The surface this antibody covers is a mostly greasy patch of helix and loop, with arginines along one edge. It belongs to an SCP2 sterol-binding domain-containing protein from a Thermoanaerobaculia bacterium. All structures and binding effects here are computed, not measured.

The target: MSADALFSSDWAAALERELAGDDDFRRHAGSWRASLLLVLEADDFHGIREERVLFLDLAHASGHAVRPALPGDDRAARVRVAGPAAAWLDVLGGGLDPSTALMSGRLRLERGSLFSLLPHLEAARRLFAAARRVGIGQSAATELP

The starting Fv: VH: EVQLVESGGGLVQPGKSLKLSCEASGFDFSDSYMHWVRQAPGRGLESVAYIDLDEDDKKYADAVKGRFTVSRDNAKNLLFLQMNILKSEDTAMYYCARTDGHTTYWGQGTMVTVSS VL: DIQMTQSPSSLPASLGDRVTINCQASQDILFALNWYQQKPGKAPKLLIYYAKRLEDGVPSRFSGSGSGRDSSFTISSLESEDIGSYYCQQAYEAPLTFGPGTKLEIK

Backbone model:
Amino acid sequence: MSADALFSSDWAAALERELAGDDDFRRHAGSWRASLLLVLEADDFHGIREERVLFLDLAHASGHAVRPALPGDDRAARVRVAGPAAAWLDVLGGGLDPSTALMSGRLRLERGSLFSLLPHLEAARRLFAAARRVGIGQSAATELP
Amino acid sequence: EVQLVESGGGLVQPGKSLKLSCEASGFDFSDSYMHWVRQAPGRGLESVAYIDLDEDDKKYADAVKGRFTVSRDNAKNLLFLQMNILKSEDTAMYYCARTDGHTTYWGQGTMVTVSS
Amino acid sequence: DIQMTQSPSSLPASLGDRVTINCQASQDILFALNWYQQKPGKAPKLLIYYAKRLEDGVPSRFSGSGSGRDSSFTISSLESEDIGSYYCQQAYEAPLTFGPGTKLEIK
């Protein structure tokens, strides 16, 4: 899984399309009324020259938004989680559970409280499962029927 | 440095009202979840009220539901607790507290005494 | 609301003792547990967060363990400055709730 595509505009769009057709995610995320910023820290080793911030709008049951963050989103989002490429790759690859990532500090909760996240861990796991089906590389997204 | 300064406490008769304030400094108040926590003399800590970043979500202890209202003014860095229909069991030190990811910061408290 | 219990309620101990305080939640709270120290007349001070992580500036003689419904707090070697009350607090859901406290006293 290549980290240089992680949280990119194309990756975000592919994930948004995948979630739109994911009934399992929709079922678990229906109770999760949140707007989130996911922050990928800068990492020259992985080709990430500056931080990338992904915005997720889960505030209602339909029309989930997944896109790169815009200036106003930082003020509007209720949750901000940040971490290095290695941590995000382990979570997205299924090798690191999101709760373990938070507890260990590999992913850090910079805005919000645990009660904004922990009751909704299953929705988060389903989000990352959808991301695994999309993959990191753009060739995977372009090969879909 | 994080500072939370409570004010508005005092002696009040049962059935009357009182409004507590908490002035915040040293952090981005609008990014913080805020709480009121009380401690009756010689007793433990009891959460009274919770408020999210923009007042969309509020929670109250059962003992104060319908009588107390938490609110905030993010432009002025102020948290409030409106206490109506006060009872003697509301006598306590009232703390303003903030959560910031993993940690909770506390003010010094303001004393409320409800006595006839 | 999540109910928290705590034992013992009062704990007399000698300097140098290993001291353990237990905390139980009414439901699974994962690692969402804090430990506070409160000195008489002072606001509570955070010692441990995420069940086991030390807050900055807290001496290494303090530690926490456990998860789910059962957690514990330990002082490895009691010092005179450790006198006070200790509270666990769940951070899994709002409103935050506290254990009833443990009063630690030097014999």

Binder residues carry H: or L: for the heavy or light chain, and target residues have no prefix. Numbering runs sequentially along each chain and follows no antibody scheme. Each round edits the reference, the best design so far.

Round 1 combines H:D52->S, H:L53->I and L:Y50->F. The aspartate forms a salt bridge with R78, the leucine rests against that same arginine, and the tyrosine lies on M103 and L114. Versus the reference, the trio is predicted to bind far worse. No reliable pose emerges, so the loss of a charge pair or a hydroxyl is only a possible explanation.

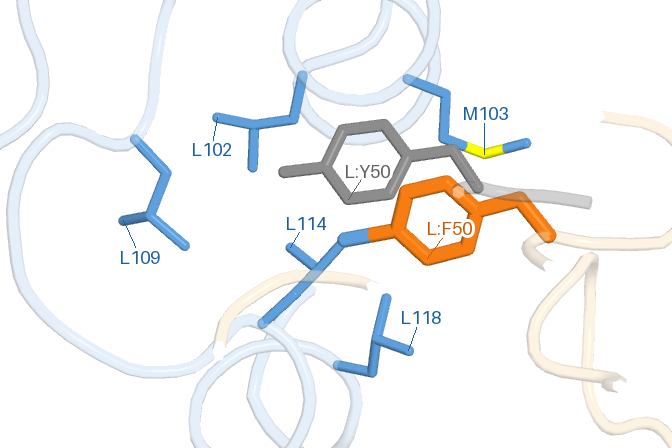
L:Y50->F near M103 and L114, with the old side chain gray, the new one orange and target residues blue. Only one of the repeated predictions is pictured each time, with dashes for its possible hydrogen bonds; the text follows the consensus of the predictions, so the two can differ.

Round 2 tries L:A91->E in CDR-L3, where the alanine shares a backbone hydrogen bond with F115. The computed effect on binding is favorable. Glutamate keeps that bond and also leans on L114, probably because its longer side chain reaches surface that a methyl group cannot. The edit joins the reference.

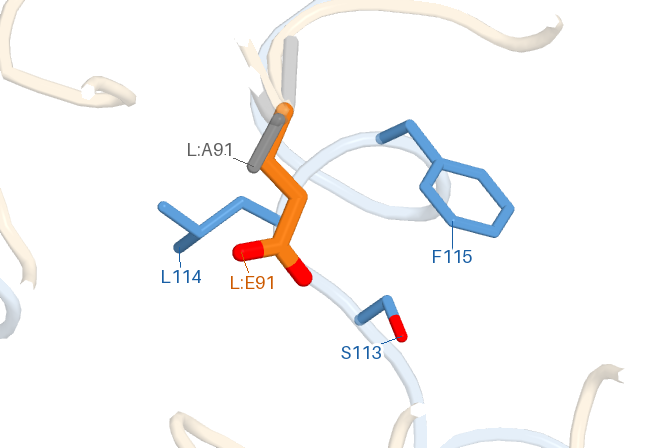
L:A91->E beside S113, L114 and F115.

Round 3 makes H:D31->Y, replacing an aspartate that touches R111 and pairs with its charge. Predicted binding is essentially undisturbed. The pose shifts, and the tyrosine settles on A76, A77 and R78, perhaps trading the salt bridge for packing of similar worth. The reference stays.

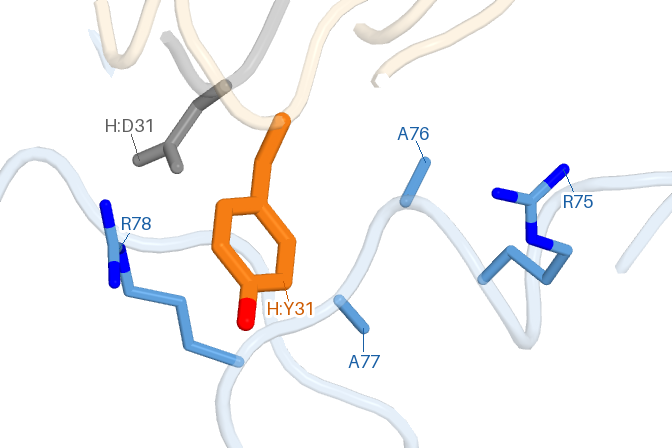
H:D31->Y near A76, A77 and R78, with the old binder laid onto the new pose.

Round 4 pairs H:Y33->E with L:A94->V. Both original residues touch F115, and the tyrosine also covers G112. This variant is expected to bind far worse than the reference. The pose changes, and neither new side chain holds a steady contact. Swapping a ring for a charge beside F115 is a plausible cause, though the edits are not separated.

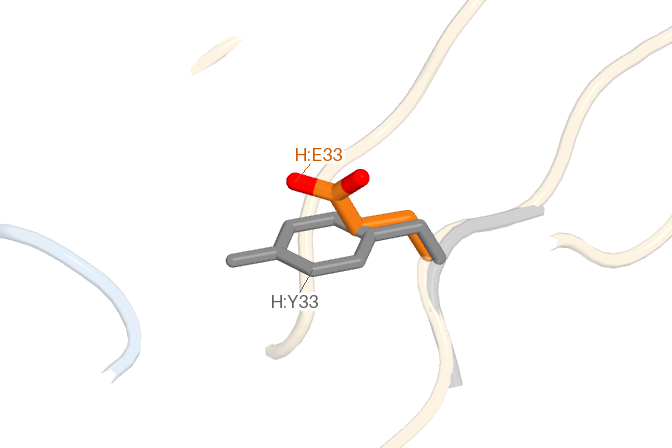
H:Y33->E, with the old binder laid onto the new pose and no target residue close enough to draw.

Round 5 brings H:L53->P, H:D100->N and L:A94->V. The leucine sits on R78, the aspartate grazes E110 and G112, and the alanine meets F115. Their joint effect on computed binding is strongly unfavorable, and the model cannot place the antibody with confidence. Proline might distort CDR-H2, or valine might sit badly at F115, but there are no new contacts to tell us.

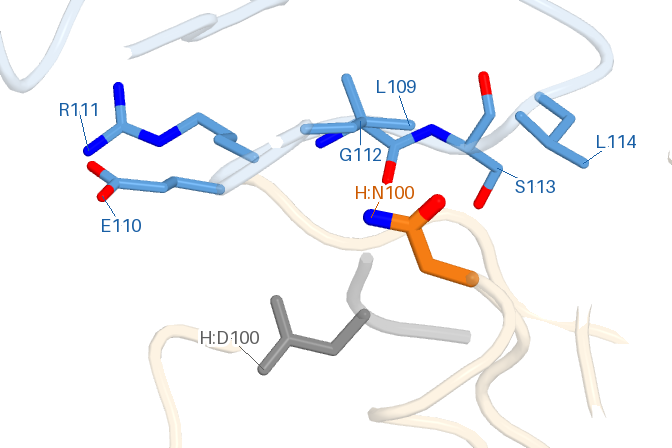
H:D100->N near E110, R111 and G112, with the variant laid onto the earlier design's pose.

Round 6 tests L:Y50->V alone, at a CDR-L2 tyrosine lying against L114. The predicted interaction is severely undermined, leaving no trustworthy pose. Valine is hydrophobic but short, and it probably cannot fill the space the tyrosine occupies.

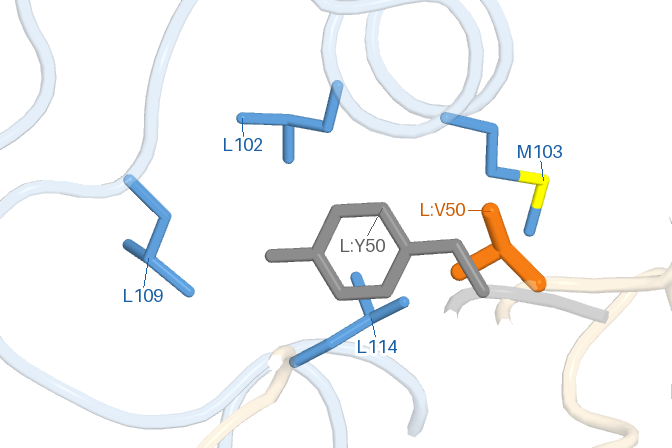
L:Y50->V near L102, M103, L109 and L114.

Round 7 groups H:D100->N, H:H102->P and L:R53->N. The aspartate skims E110 and G112, the histidine has no stable partner, and the arginine hydrogen-bonds to the backbone of M103 and S104. Compared with the reference, the set is predicted to bind better.

H:N100 now brushes the stretch from E110 to S113, H:P102 lightly meets L109, and L:N53 keeps the bond to M103. L:E91 also gains a hydrogen bond to the L114 backbone. Removing a negative charge near E110 may help, as may stiffening CDR-H3 with proline, but the credit is shared. All three edits carry forward.

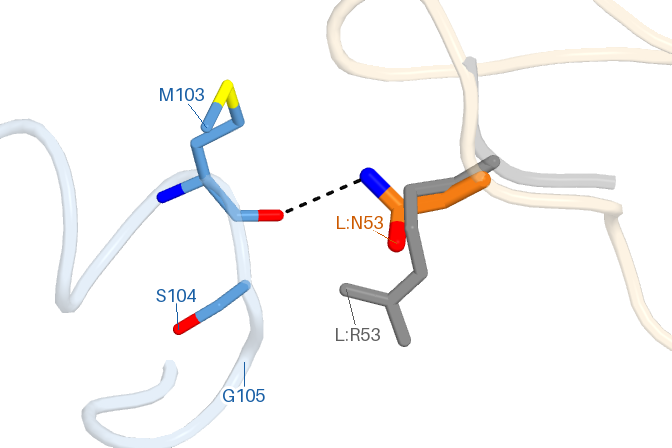
L:R53->N beside M103, S104 and G105.

Round 8 makes L:Y50->L, again replacing the ring that rests on L114. The modelled effect on binding is sharply unfavorable. Leucine still reaches L114, and H:Y33 picks up S113. However, L:F31 loses L114, and the hydrogen bonds from H:T99 to S113 and from L:E91 to L114 disappear. Together with the valine result, this suggests that the tyrosine's size and shape help position its neighbors.

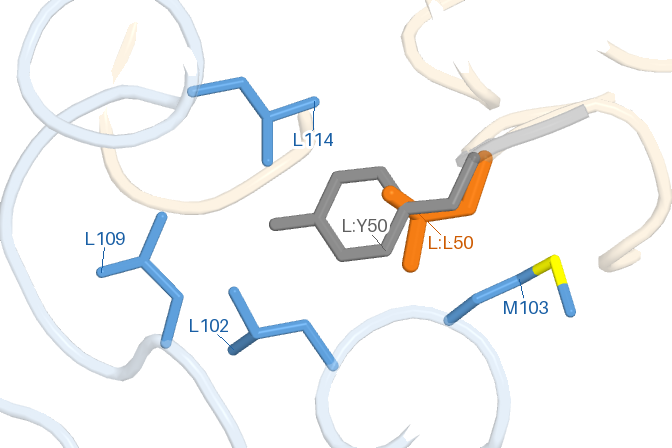
L:Y50->L among L102, M103, L109 and L114.

Round 9 couples H:G101->D with L:L30->I. The glycine bonds backbone to backbone with G112, and the leucine touches L118. With these edits, the computed interaction is badly weakened. Isoleucine keeps L118 and adds L121, while aspartate gives up the G112 bond and presses on L109. The H:T99 and L:E91 bonds lost in round 8 go here too. A side chain intruding where the backbones meet seems the likelier culprit.

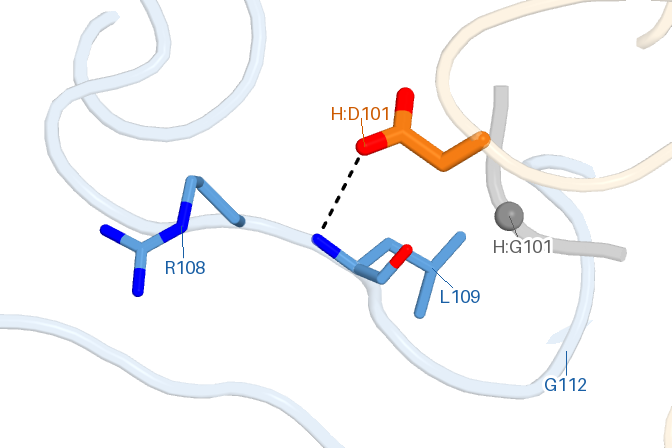
H:G101->D near R108, L109 and G112.

Round 10 tries L:A94->I, enlarging an alanine that contacts F115. It is predicted to bind about as well as the reference. Isoleucine still meets F115, while L:E91 loses its hydrogen bond to L114. There seems to be room for bulk here but no net reward, and the alanine stays.

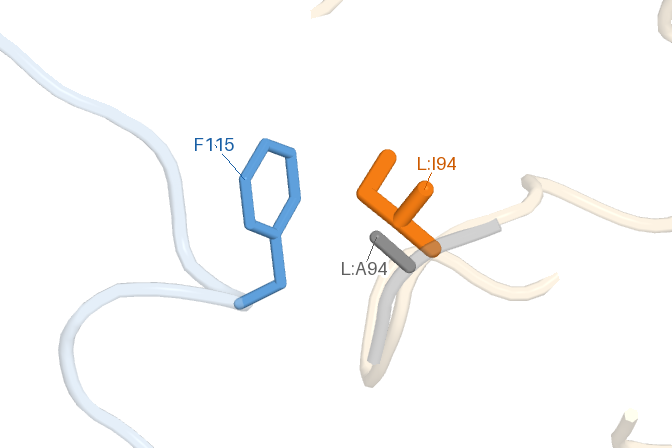
L:A94->I beside F115.

Round 11 combines H:Y50->V and L:L30->Y, whose original side chains lie on F115 and L118 respectively. The net effect on predicted binding is about nil. Valine only skims F115, H:H35 loses its contact there, and the new tyrosine sits on L121 instead of L118. A gain may offset a loss, or both positions may simply be tolerant. Neither edit is kept.

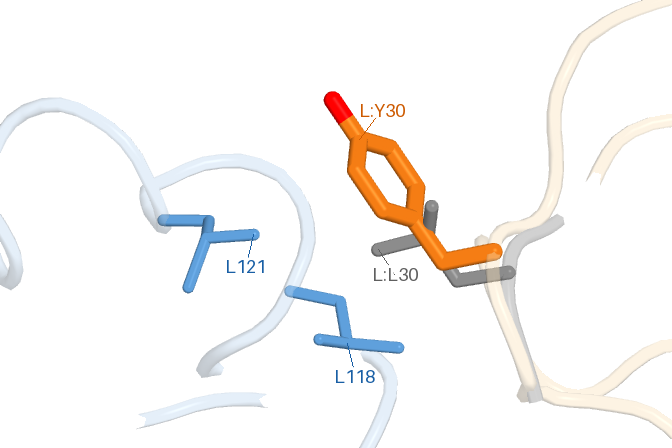
L:L30->Y near L118 and L121.

Round 12 joins L:L30->I to L:K52->I. The leucine contacts L118, and the lysine just reaches M103. With this pair, the modelled interaction is reinforced. L:I30 holds on to L118, L:I52 packs properly against M103, and H:Y33 adds S113. A nonpolar partner should suit methionine better than a charged one, although the round does not isolate that change. Both edits enter the reference.

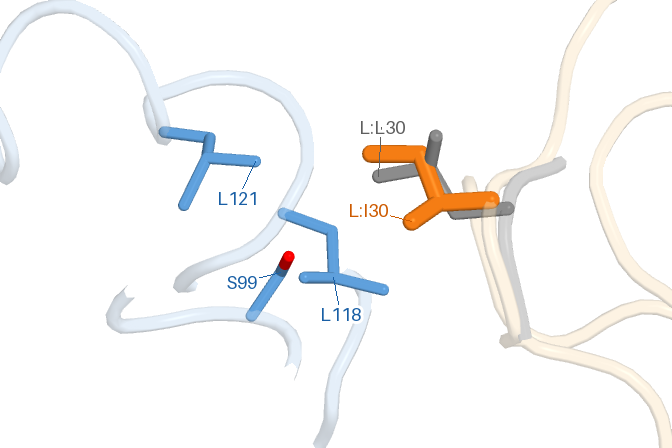
L:L30->I near S99, L118 and L121.

Round 13 makes H:D31->T, H:G101->I and L:E93->D. The aspartate has its salt bridge to R111, the glycine its backbone bond to G112, and the glutamate a glancing contact with F115. Against the reference, the variant is expected to bind worse.

Threonine touches R111 without the charge pairing, isoleucine loses G112 and merely brushes L109, and L:D93 still grazes F115. L:Y50 gains L102 and M103, but H:Y33 slips off S113 and F115. Either lost polar link could contribute.

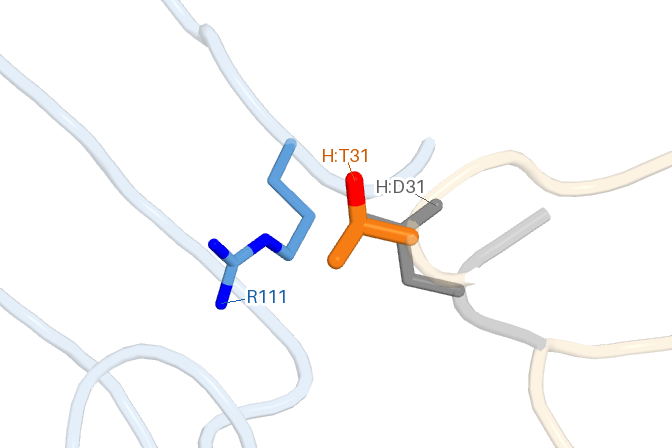
H:D31->T beside R111.

Round 14 tests H:L53->W, at the leucine resting on R78. The computed effect on binding is roughly neutral. Tryptophan spreads over A77, R78 and R111, and H:N100 also comes to rest on R111. The contacts do not explain why this wider coverage earns nothing. The reference is unchanged.

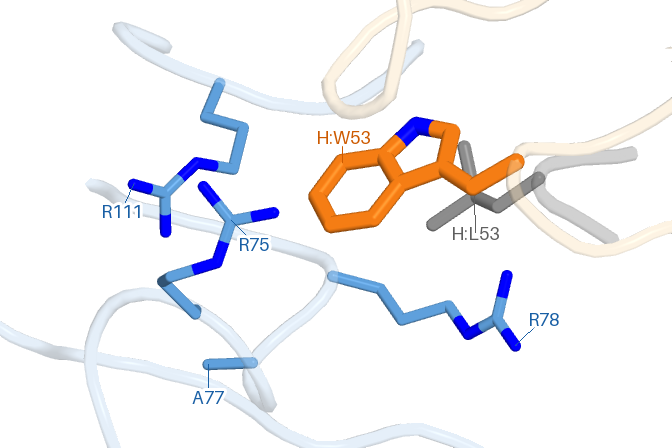
H:L53->W near A77, R78 and R111.

Round 15 pairs H:Y33->E with L:E91->S. The tyrosine covers G112, S113 and F115, while the glutamate lies on L114 and hydrogen-bonds to the backbone of L114 and F115. The predicted interaction is undermined.

H:E33 keeps G112 and bonds to S113 but leaves F115, and L:S91 only brushes L114 and F115. L:Y50 gains M103, yet H:L53, L:A32 and L:L96 lose R78, L114 and F115 respectively. Both edits thin the cover over L114 and F115, which probably explains the decline.

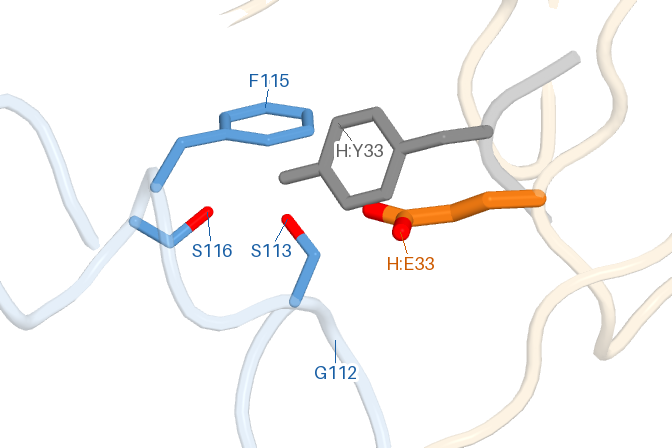
H:Y33->E near G112, S113, F115 and S116.

Round 16 makes H:G101->T alone, at the glycine bonded to G112. Versus the reference, it is predicted to bind worse. Threonine touches L109, S113 and L114, and L:Y50 gains M103, but both this position and H:N100 lose their bonds to the G112 backbone. Aspartate and isoleucine also broke the glycine's bond, so the close approach probably depends on having no side chain here.

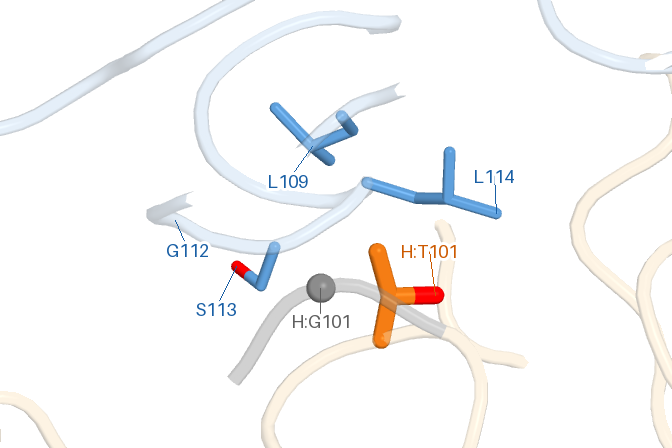
H:G101->T near L109, G112, S113 and L114.

The best design overall comes from round 12 and carries H:D100->N, H:H102->P, L:L30->I, L:K52->I, L:R53->N and L:A91->E. It is predicted to bind far better than the start, with a confidently modelled interface.

Its sequence: VH: EVQLVESGGGLVQPGKSLKLSCEASGFDFSDSYMHWVRQAPGRGLESVAYIDLDEDDKKYADAVKGRFTVSRDNAKNLLFLQMNILKSEDTAMYYCARTNGPTTYWGQGTMVTVSS VL: DIQMTQSPSSLPASLGDRVTINCQASQDIIFALNWYQQKPGKAPKLLIYYAINLEDGVPSRFSGSGSGRDSSFTISSLESEDIGSYYCQQEYEAPLTFGPGTKLEIK

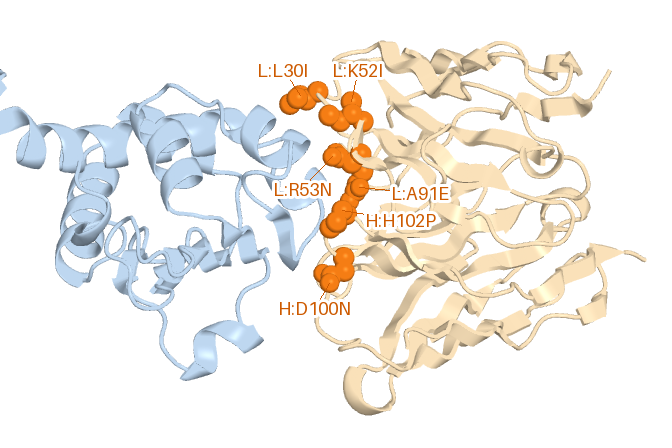
The final complex, with the target pale blue, the binder pale orange and side chains that differ from the start as orange spheres.

For this target, the predictions favor close cover over L114 and F115. That means tyrosine at L:50, with L:F31 spanning the neighboring hydrophobic patch, and glutamate at L:91 to supply both packing and a hydrogen bond. H:Y33, H:H35, H:Y50, L:A94 and L:L96 surround F115. The CDR-H3 loop does best with glycine at H:101 against the G112 backbone.

Around that center, the favored design offers aliphatic side chains to M103 and L118 from L:52 and L:30, asparagines to exposed backbone from H:100 and L:53, and aspartates to R111 and R78 from H:31 and H:54. Support for these comes from contacts and grouped edits, so it is less certain.

The predictions argue against smaller aliphatic residues at L:50, side chains at H:101 and, more tentatively, glutamate at H:33. Extra bulk at H:31, H:53 or L:94 is tolerated but brings no expected gain in binding.